Student: The target is a bacterial cupin: MDRSLFPDLIQSLPEFDGPFDAYRLAAERCEVLFASYPAGTVIAAHTHPSRNAGVITAGELILTRGEQEERYGVGEWYQLEPEEQHAARFEVATSEIEFWFKV

The starting binder is a nanobody: EVQLVESGGGVVQPGGSLRLSCAASGFTQDNPSMYWYRQAAGIERELIASIHFDDITVYVDSVKGRFTISRDNSENTMYLQMNSLRAEDTGLYYCATYQRVNGKKGVVWGQGTLVTVSS

This is the structural model for those sequences.
Amino acid sequence: MDRSLFPDLIQSLPEFDGPFDAYRLAAERCEVLFASYPAGTVIAAHTHPSRNAGVITAGELILTRGEQEERYGVGEWYQLEPEEQHAARFEVATSEIEFWFKV
Amino acid sequence: EVQLVESGGGVVQPGGSLRLSCAASGFTQDNPSMYWYRQAAGIERELIASIHFDDITVYVDSVKGRFTISRDNSENTMYLQMNSLRAEDTGLYYCATYQRVNGKKGVVWGQGTLVTVSS
């Protein structure tokens, strides 16, 4: 069993029903995902209307937007604007806290 | 047990439109995340659109602006409105969701509905 790096309180939250493991926290103006991605995860280029921010809690995010590939390690933050096209991949097992802000 | 049934596939000319439906049952929570995948011959299924909490929609580039995902929570039905169809949109279209069974996250698929775009 892959134990999450998230505390027990976070692990008691409802689970996200998607292709990756995450715990959900609903707030008035955003949804928060405490997400875990296995090594080798690839997320194809896509868009969404939310403004997103996230912080890496373990591992590394490789984020592609435009012609740029950006790497985010532990403690580093990224932000995505509404409808900003982006793709992601994870060469190592990675966890992050993701904030999906309603606009 | 969650069950998903797609409908609305058919044969259409390039530039045409189709509306797919996914009837869902067996969910135990409100506003579940739901997904549309498609599979062309010789290719693995690919995620093309999804709808999440508070009806936040996600689209891959190849369908953005042409396809619209929506849902009717009173009927537990998700829709995919497909406009400006192209030959490369031909394939089997599946709705999906994800459930944890015996500690493992797994996908629940519908049976698929065939979309053929040809002149």
């Amino acid at each position: 069993m892959d134990r999450s790096l998230f505390p027990d309180l976070i692990q008691s939250l409802p689970e996200f029903d998607g292709p990756f493991d995450a715990y959900r926290l609903a707030a008035e103006r955003c949804e928060v995902l405490f997400a875990s991605y296995p090594a080798g995860t690839v997320i194809a280029a896509h868009t969404h209307p939310s403004r997103n921010a996230g912080v890496i809690t373990a591992g590394e995010l490789i984020l592609t937007r435009g012609e740029q590939e950006e790497r985010y390690g532990v403690g580093e933050w990224y932000q995505l604007e509404p409808e900003e096209q982006h793709a992601a991949r994870f060469e190592v097992a990675t966890s992050e806290i993701e904030f999906w802000f309603k606009v | 047990e969650v069950q998903l049934v797609e409908s609305g596939g058919g044969v259409v000319q390039p530039g045409g439109s189709l509306r797919l439906s996914c009837a869902a049952s067996g969910f135990t929570q409100d506003n579940p995340s739901m997904y549309w995948y498609r599979q062309a011959a010789g290719i693995e299924r690919e995620l093309i659109a999804s709808i999440h909490f508070d009806d936040i929609t996600v689209y891959v580039d190849s369908v953005k602006g042409r396809f619209t995902i929506s849902r009717d929570n009173s009927e537990n039905t998700m829709y995919l409105q497909m406009n400006s169809l192209r030959a490369e949109d031909t394939g089997l279209y599946y709705c999906a969701t994800y459930q944890r069974v015996n500690g493992k996250k797994g996908v629940v698929w519908g049976q698929g509905t065939l979309v053929t775009v040809s002149s």

How does it sit on the target?

Tutor: All the structures and binding effects here are inferred by computation, not observed. Numbering runs sequentially along each chain, without an antibody scheme.

The binder's CDR1 and CDR3 hold the target loop from Glu15 to Asp21. In CDR2, His52 and Phe53 lie against target Phe16, while Ile56 and Val58 meet target Trp100. The binder's framework joins in, with Asp61 hydrogen-bonded to target Gln85 and Lys64 paired with target Glu83. This is our first template, the running best against which each variant is compared.

Student: What does F53Y do?

Tutor: It comes out behind in the prediction. Binder Phe53 nestles among target Phe16, Arg24, Glu31 and Trp100. The tyrosine variant cannot be placed reliably, so we can only infer that an added hydroxyl fits this partly aromatic site poorly.

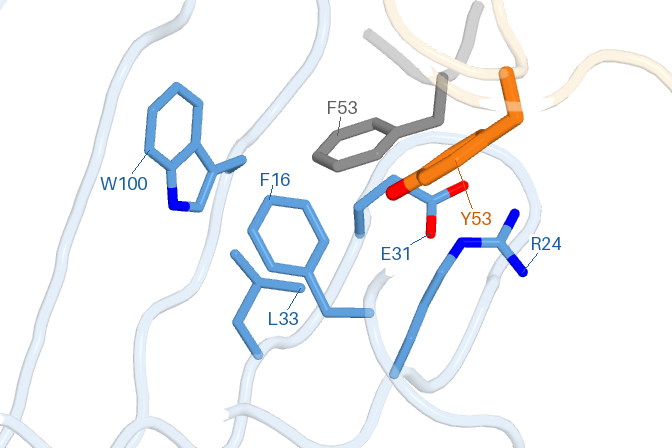
F53Y, with the old side chain in gray, the new one in orange, and target Phe16, Arg24, Glu31, Leu33 and Trp100 in blue. The close-ups each come from a single predicted structure, whose polar contacts are dashed; the text goes by what most predictions agree on, which may be fewer bonds.

Student: And S33R, in CDR1?

Tutor: The predicted effect is negative. Binder Ser33 hydrogen-bonds to target Asp17 through both backbone and side chain. Arginine could in principle pair with aspartate, but no dependable complex emerges. It may be too long for such close quarters.

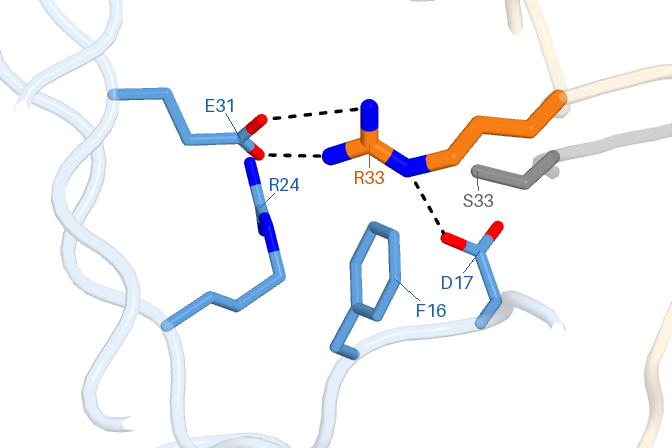
S33R beside target Phe16, Asp17, Arg24 and Glu31.

Student: What about R100T, in CDR3?

Tutor: That falls behind in the prediction. Binder Arg100 forms salt bridges with target Glu15 and Asp21. The variant's position is uncertain, but a short, neutral threonine cannot supply that charge pairing, which probably explains the loss.

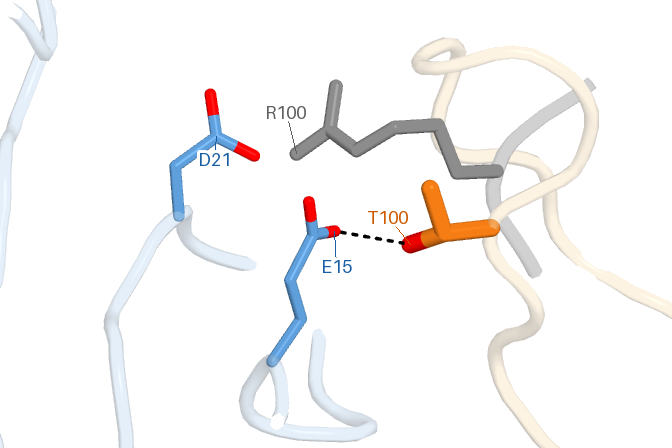
R100T with target Glu15 and Asp21.

Student: How does F53H fare?

Tutor: Its predicted effect is negative, and the binding arrangement is unresolved. Histidine keeps a ring but is smaller and more polar than phenylalanine, so it may cover target Phe16 and Trp100 less well.

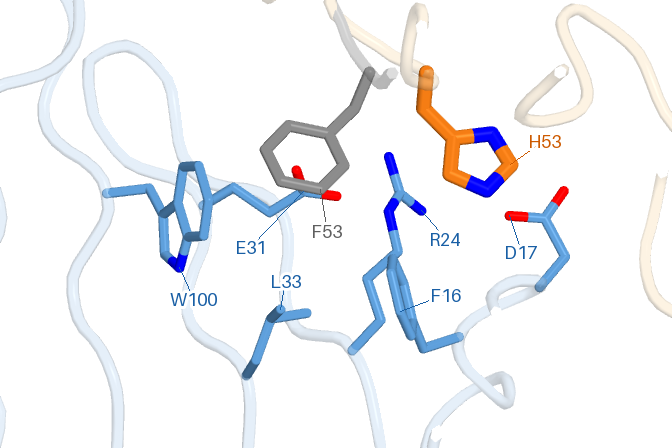
F53H among target Phe16, Asp17, Arg24, Glu31, Leu33 and Trp100.

Student: What happens with I56S/V58Y?

Tutor: The pair comes out behind in the prediction. In the template, Ile56 rests on target Pro49 and Trp100, and Val58 on target His46 and Trp100. Serine removes nonpolar surface and tyrosine adds bulk. Either could be responsible, and there is no trustworthy structure to consult.

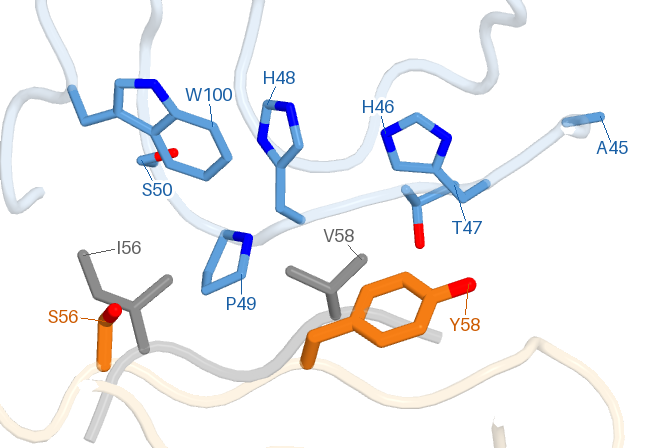
I56S/V58Y with target Ala45 through Ser50 and Trp100.

Student: And Q29Y/F53L/D54Y?

Tutor: It comes out far ahead in the prediction and becomes the template. Binder Tyr29 keeps the hydrogen bond that glutamine made to target Asp17. Leu53 touches target Ala26 and Glu31, giving up phenylalanine's aromatic neighbors.

Binder Asp54 had a salt bridge to target Lys102 but sat near the like charge of target Glu31. Tyr54 instead lies against target Arg29, Cys30 and Lys102, hydrogen-bonds to the backbone of target Ala27, and bonds to that lysine through its own backbone. Less repulsion and broader packing plausibly help, though no single substitution can take the credit.

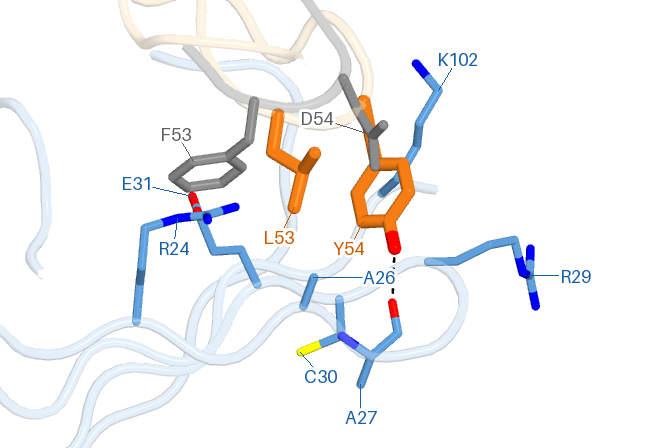
F53L and D54Y with target Arg24, Ala26, Ala27, Arg29, Cys30, Glu31 and Lys102.

Student: From there, what does H52W/L53F do?

Tutor: The predicted effect is positive, and both substitutions carry forward. Binder His52 touched only target Phe16, whereas Trp52 also reaches target Phe20 and Trp100. The restored Phe53 fits among target Phe16, Arg24, Glu31, Leu33 and Trp100. Together they probably bury this hydrophobic patch more fully. Binder Tyr54 also shifts, leaving target Ala27, Arg29 and Cys30 to hydrogen-bond with Glu31.

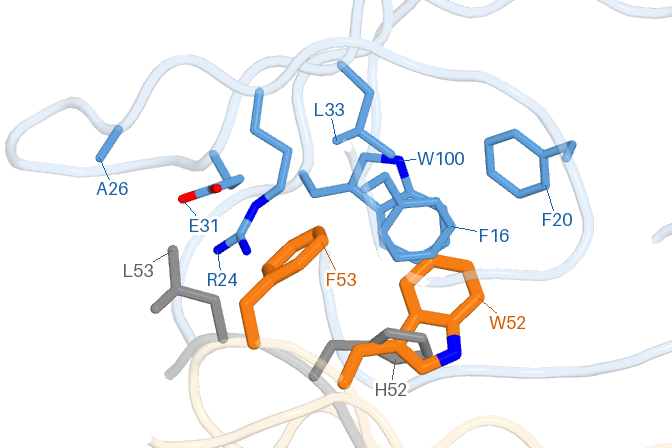
H52W/L53F among target Phe16, Phe20, Arg24, Ala26, Glu31, Leu33 and Trp100.

Student: How about Y29K/T57Y?

Tutor: That lands far behind in the prediction. Binder Lys29 trades tyrosine's hydrogen bond and packing with target Asp17 for a salt bridge. Position 57 only grazes target Thr47, His48 and Pro49, before and after. Elsewhere, binder Tyr54 loses its hold on target Glu31 and its packing against Lys102, which may matter, but the two substitutions cannot be separated here.

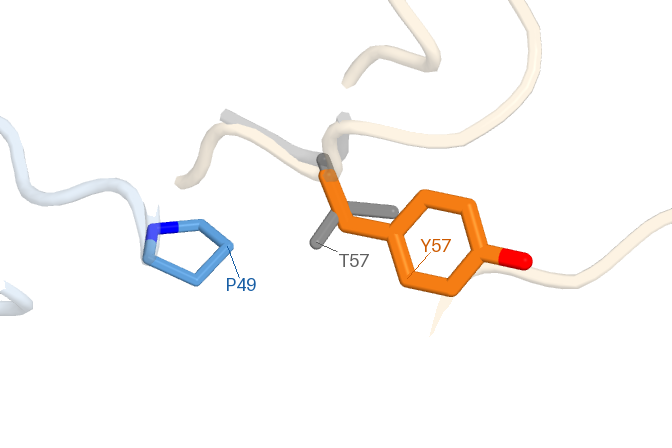
T57Y beside target Pro49.

Student: And T57I by itself?

Tutor: The predicted effect is strongly negative. Isoleucine skims the same target residues as threonine. Binder Phe53 loses contact with target Trp100, while binder Ser33 gains packing against target Asp17. These small shifts don't readily explain so large a drop. Perhaps Thr57 helps shape CDR2.

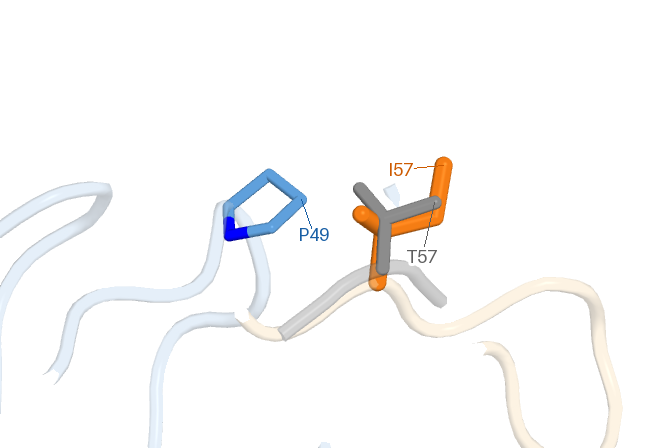
T57I beside target Pro49.

Student: What comes of F53Y/Y54K/Y98H?

Tutor: In the prediction it comes out far behind, with no reliable placement. It alters Phe53 in the hydrophobic patch, Tyr54 beside target Glu31 and Lys102, and Tyr98, which lay along target Asp17, Gly18 and Pro19. F53Y was unfavorable alone on the starting design, but the others may contribute too.

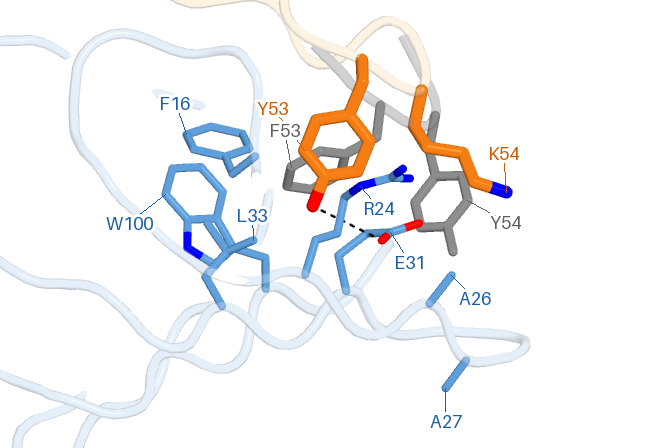
F53Y and Y54K with target Phe16, Arg24, Ala26, Ala27, Glu31, Leu33 and Trp100.

Student: What about Y54H?

Tutor: It comes out ahead in the prediction, so His54 joins the template. Histidine keeps the hydrogen bond to target Glu31 and the contact with target Lys102, shedding only tyrosine's packing against the glutamate. A compact polar ring may sit more comfortably between those charged residues, though the contacts show no obvious gain.

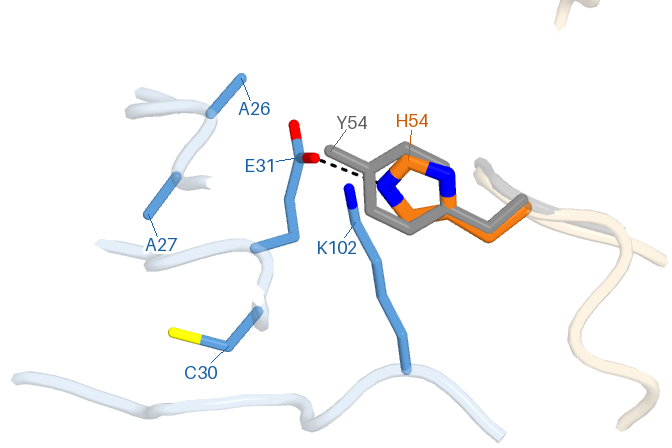
Y54H near target Ala26, Ala27, Cys30, Glu31 and Lys102.

Student: And W52M?

Tutor: Its predicted effect is positive, and the template now carries Met52. Methionine still meets target Phe16 and Trp100 but no longer reaches Phe20. A flexible nonpolar chain may adapt to those rings better than a rigid indole does. Touching more of the target need not mean fitting it better.

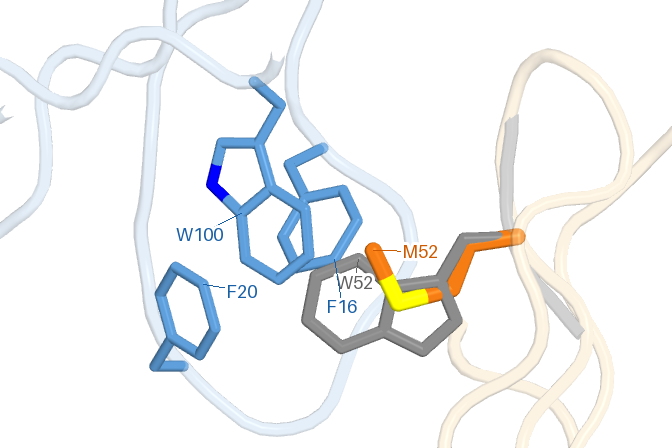
W52M with target Phe16, Phe20 and Trp100.

Student: How does F53L do on this template?

Tutor: It falls behind in the prediction. Leucine keeps target Arg24 and Glu31 but loses Phe16, Leu33 and Trp100, and binder His54 loses its hydrogen bond to target Glu31. Leucine seems too small to span the site, which suggests that Q29Y/F53L/D54Y gained despite it.

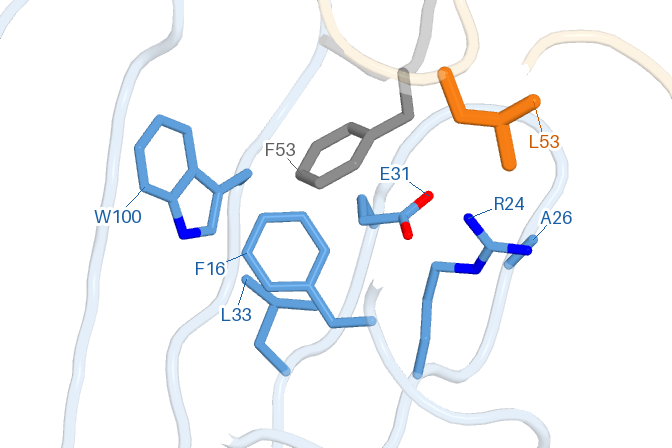
F53L among target Phe16, Arg24, Ala26, Glu31, Leu33 and Trp100.

Student: What does Y35R/F53Y give?

Tutor: A strongly negative predicted effect, without a credible bound structure. Binder Tyr35 hydrogen-bonds to the backbone of target Asp17 and covers Gly18 and Pro19 in that loop. Arginine may not reproduce that flat contact, but its share is unclear because Phe53 changes too.

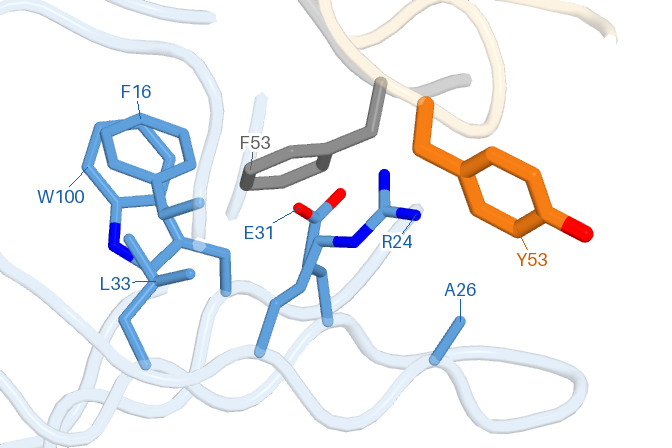
F53Y with target Phe16, Arg24, Ala26, Glu31, Leu33 and Trp100.

Student: And F53R?

Tutor: The prediction puts it far behind. Binder Arg53 touches target Asp17 and Arg24 and abandons the hydrophobic residues that phenylalanine covered. It also brings a positive charge close to target Arg24, so lost packing and repulsion probably both count.

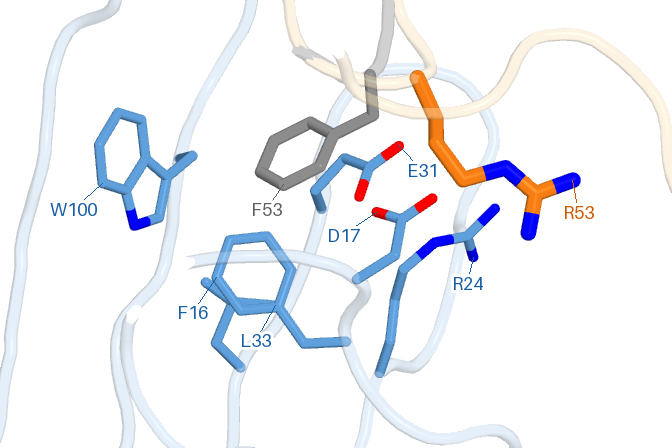
F53R among target Phe16, Asp17, Arg24, Glu31, Leu33 and Trp100.

Student: What about V58Y alone?

Tutor: It comes out far behind in the prediction. In this template, Val58 tucks against target His46 and His48, whereas tyrosine finds no stable partner. Binder Tyr35 loses its contacts with target Asp17 and Pro19, and target Arg24 leaves binder Phe53 while bonding to the backbone of binder Asp30 and Asn31. Such distant changes suggest that the large ring tilts the whole nanobody.

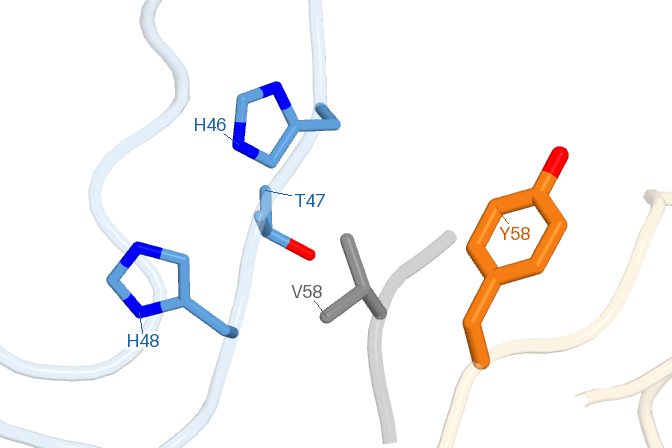
V58Y beside target His46, Thr47 and His48.

Student: And V58E?

Tutor: The predicted effect is large and negative. Glutamate does reach target His46, His48 and Trp100, and binder Tyr98 gains a backbone bond to target Asp17. However, binder Tyr35 and Tyr59 lose their hydrogen bonds to the backbones of target Asp17 and Thr47, and binder Phe53 parts from target Arg24. A longer, charged side chain may disturb the close seating that valine allows.

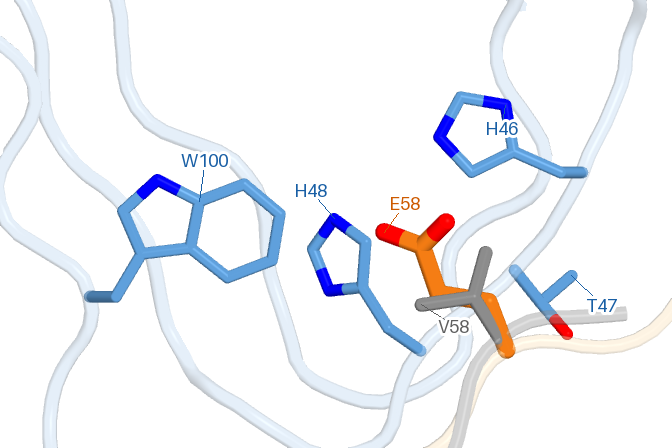
V58E with target His46, Thr47, His48 and Trp100.

Student: Which design ranks best overall?

Tutor: The template carrying Q29Y/H52M/D54H relative to the start. It comes out far ahead of the starting design in the prediction, and its interface is modelled with confidence.

Its sequence is: EVQLVESGGGVVQPGGSLRLSCAASGFTYDNPSMYWYRQAAGIERELIASIMFHDITVYVDSVKGRFTISRDNSENTMYLQMNSLRAEDTGLYYCATYQRVNGKKGVVWGQGTLVTVSS

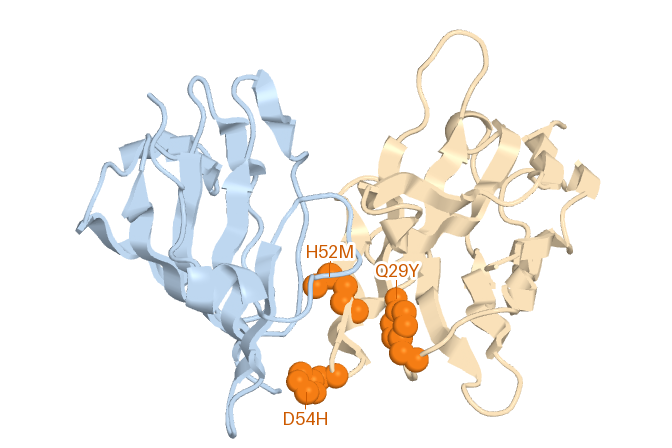
The whole final complex, with the target in pale blue, the binder in pale orange and the Q29Y/H52M/D54H side chains as orange spheres.

Student: So what does this target want from a binder?

Tutor: The predictions favor a closely fitted nonpolar surface over target Phe16 and Trp100. At binder position 53, that means phenylalanine over leucine, tyrosine, histidine or arginine. At 52, flexible methionine does better than tryptophan. At 54, they favor histidine, which can hydrogen-bond to target Glu31 while resting against target Lys102.

Along the target's acidic loop, they favor keeping a small hydrogen-bonding serine at binder position 33 and a positive arginine at 100. Binder Tyr29, Tyr35, Tyr98 and Lys105 also hold that loop, while binder Ile56, Tyr59, Asp61 and Lys64 support the other side of the interface, although no variant isolates any of these.

The predictions argue against bulk or charge in place of binder Val58, against positive charge beside target Arg24, and against larger, more hydrophobic residues at binder Thr57, even though it hardly meets the target.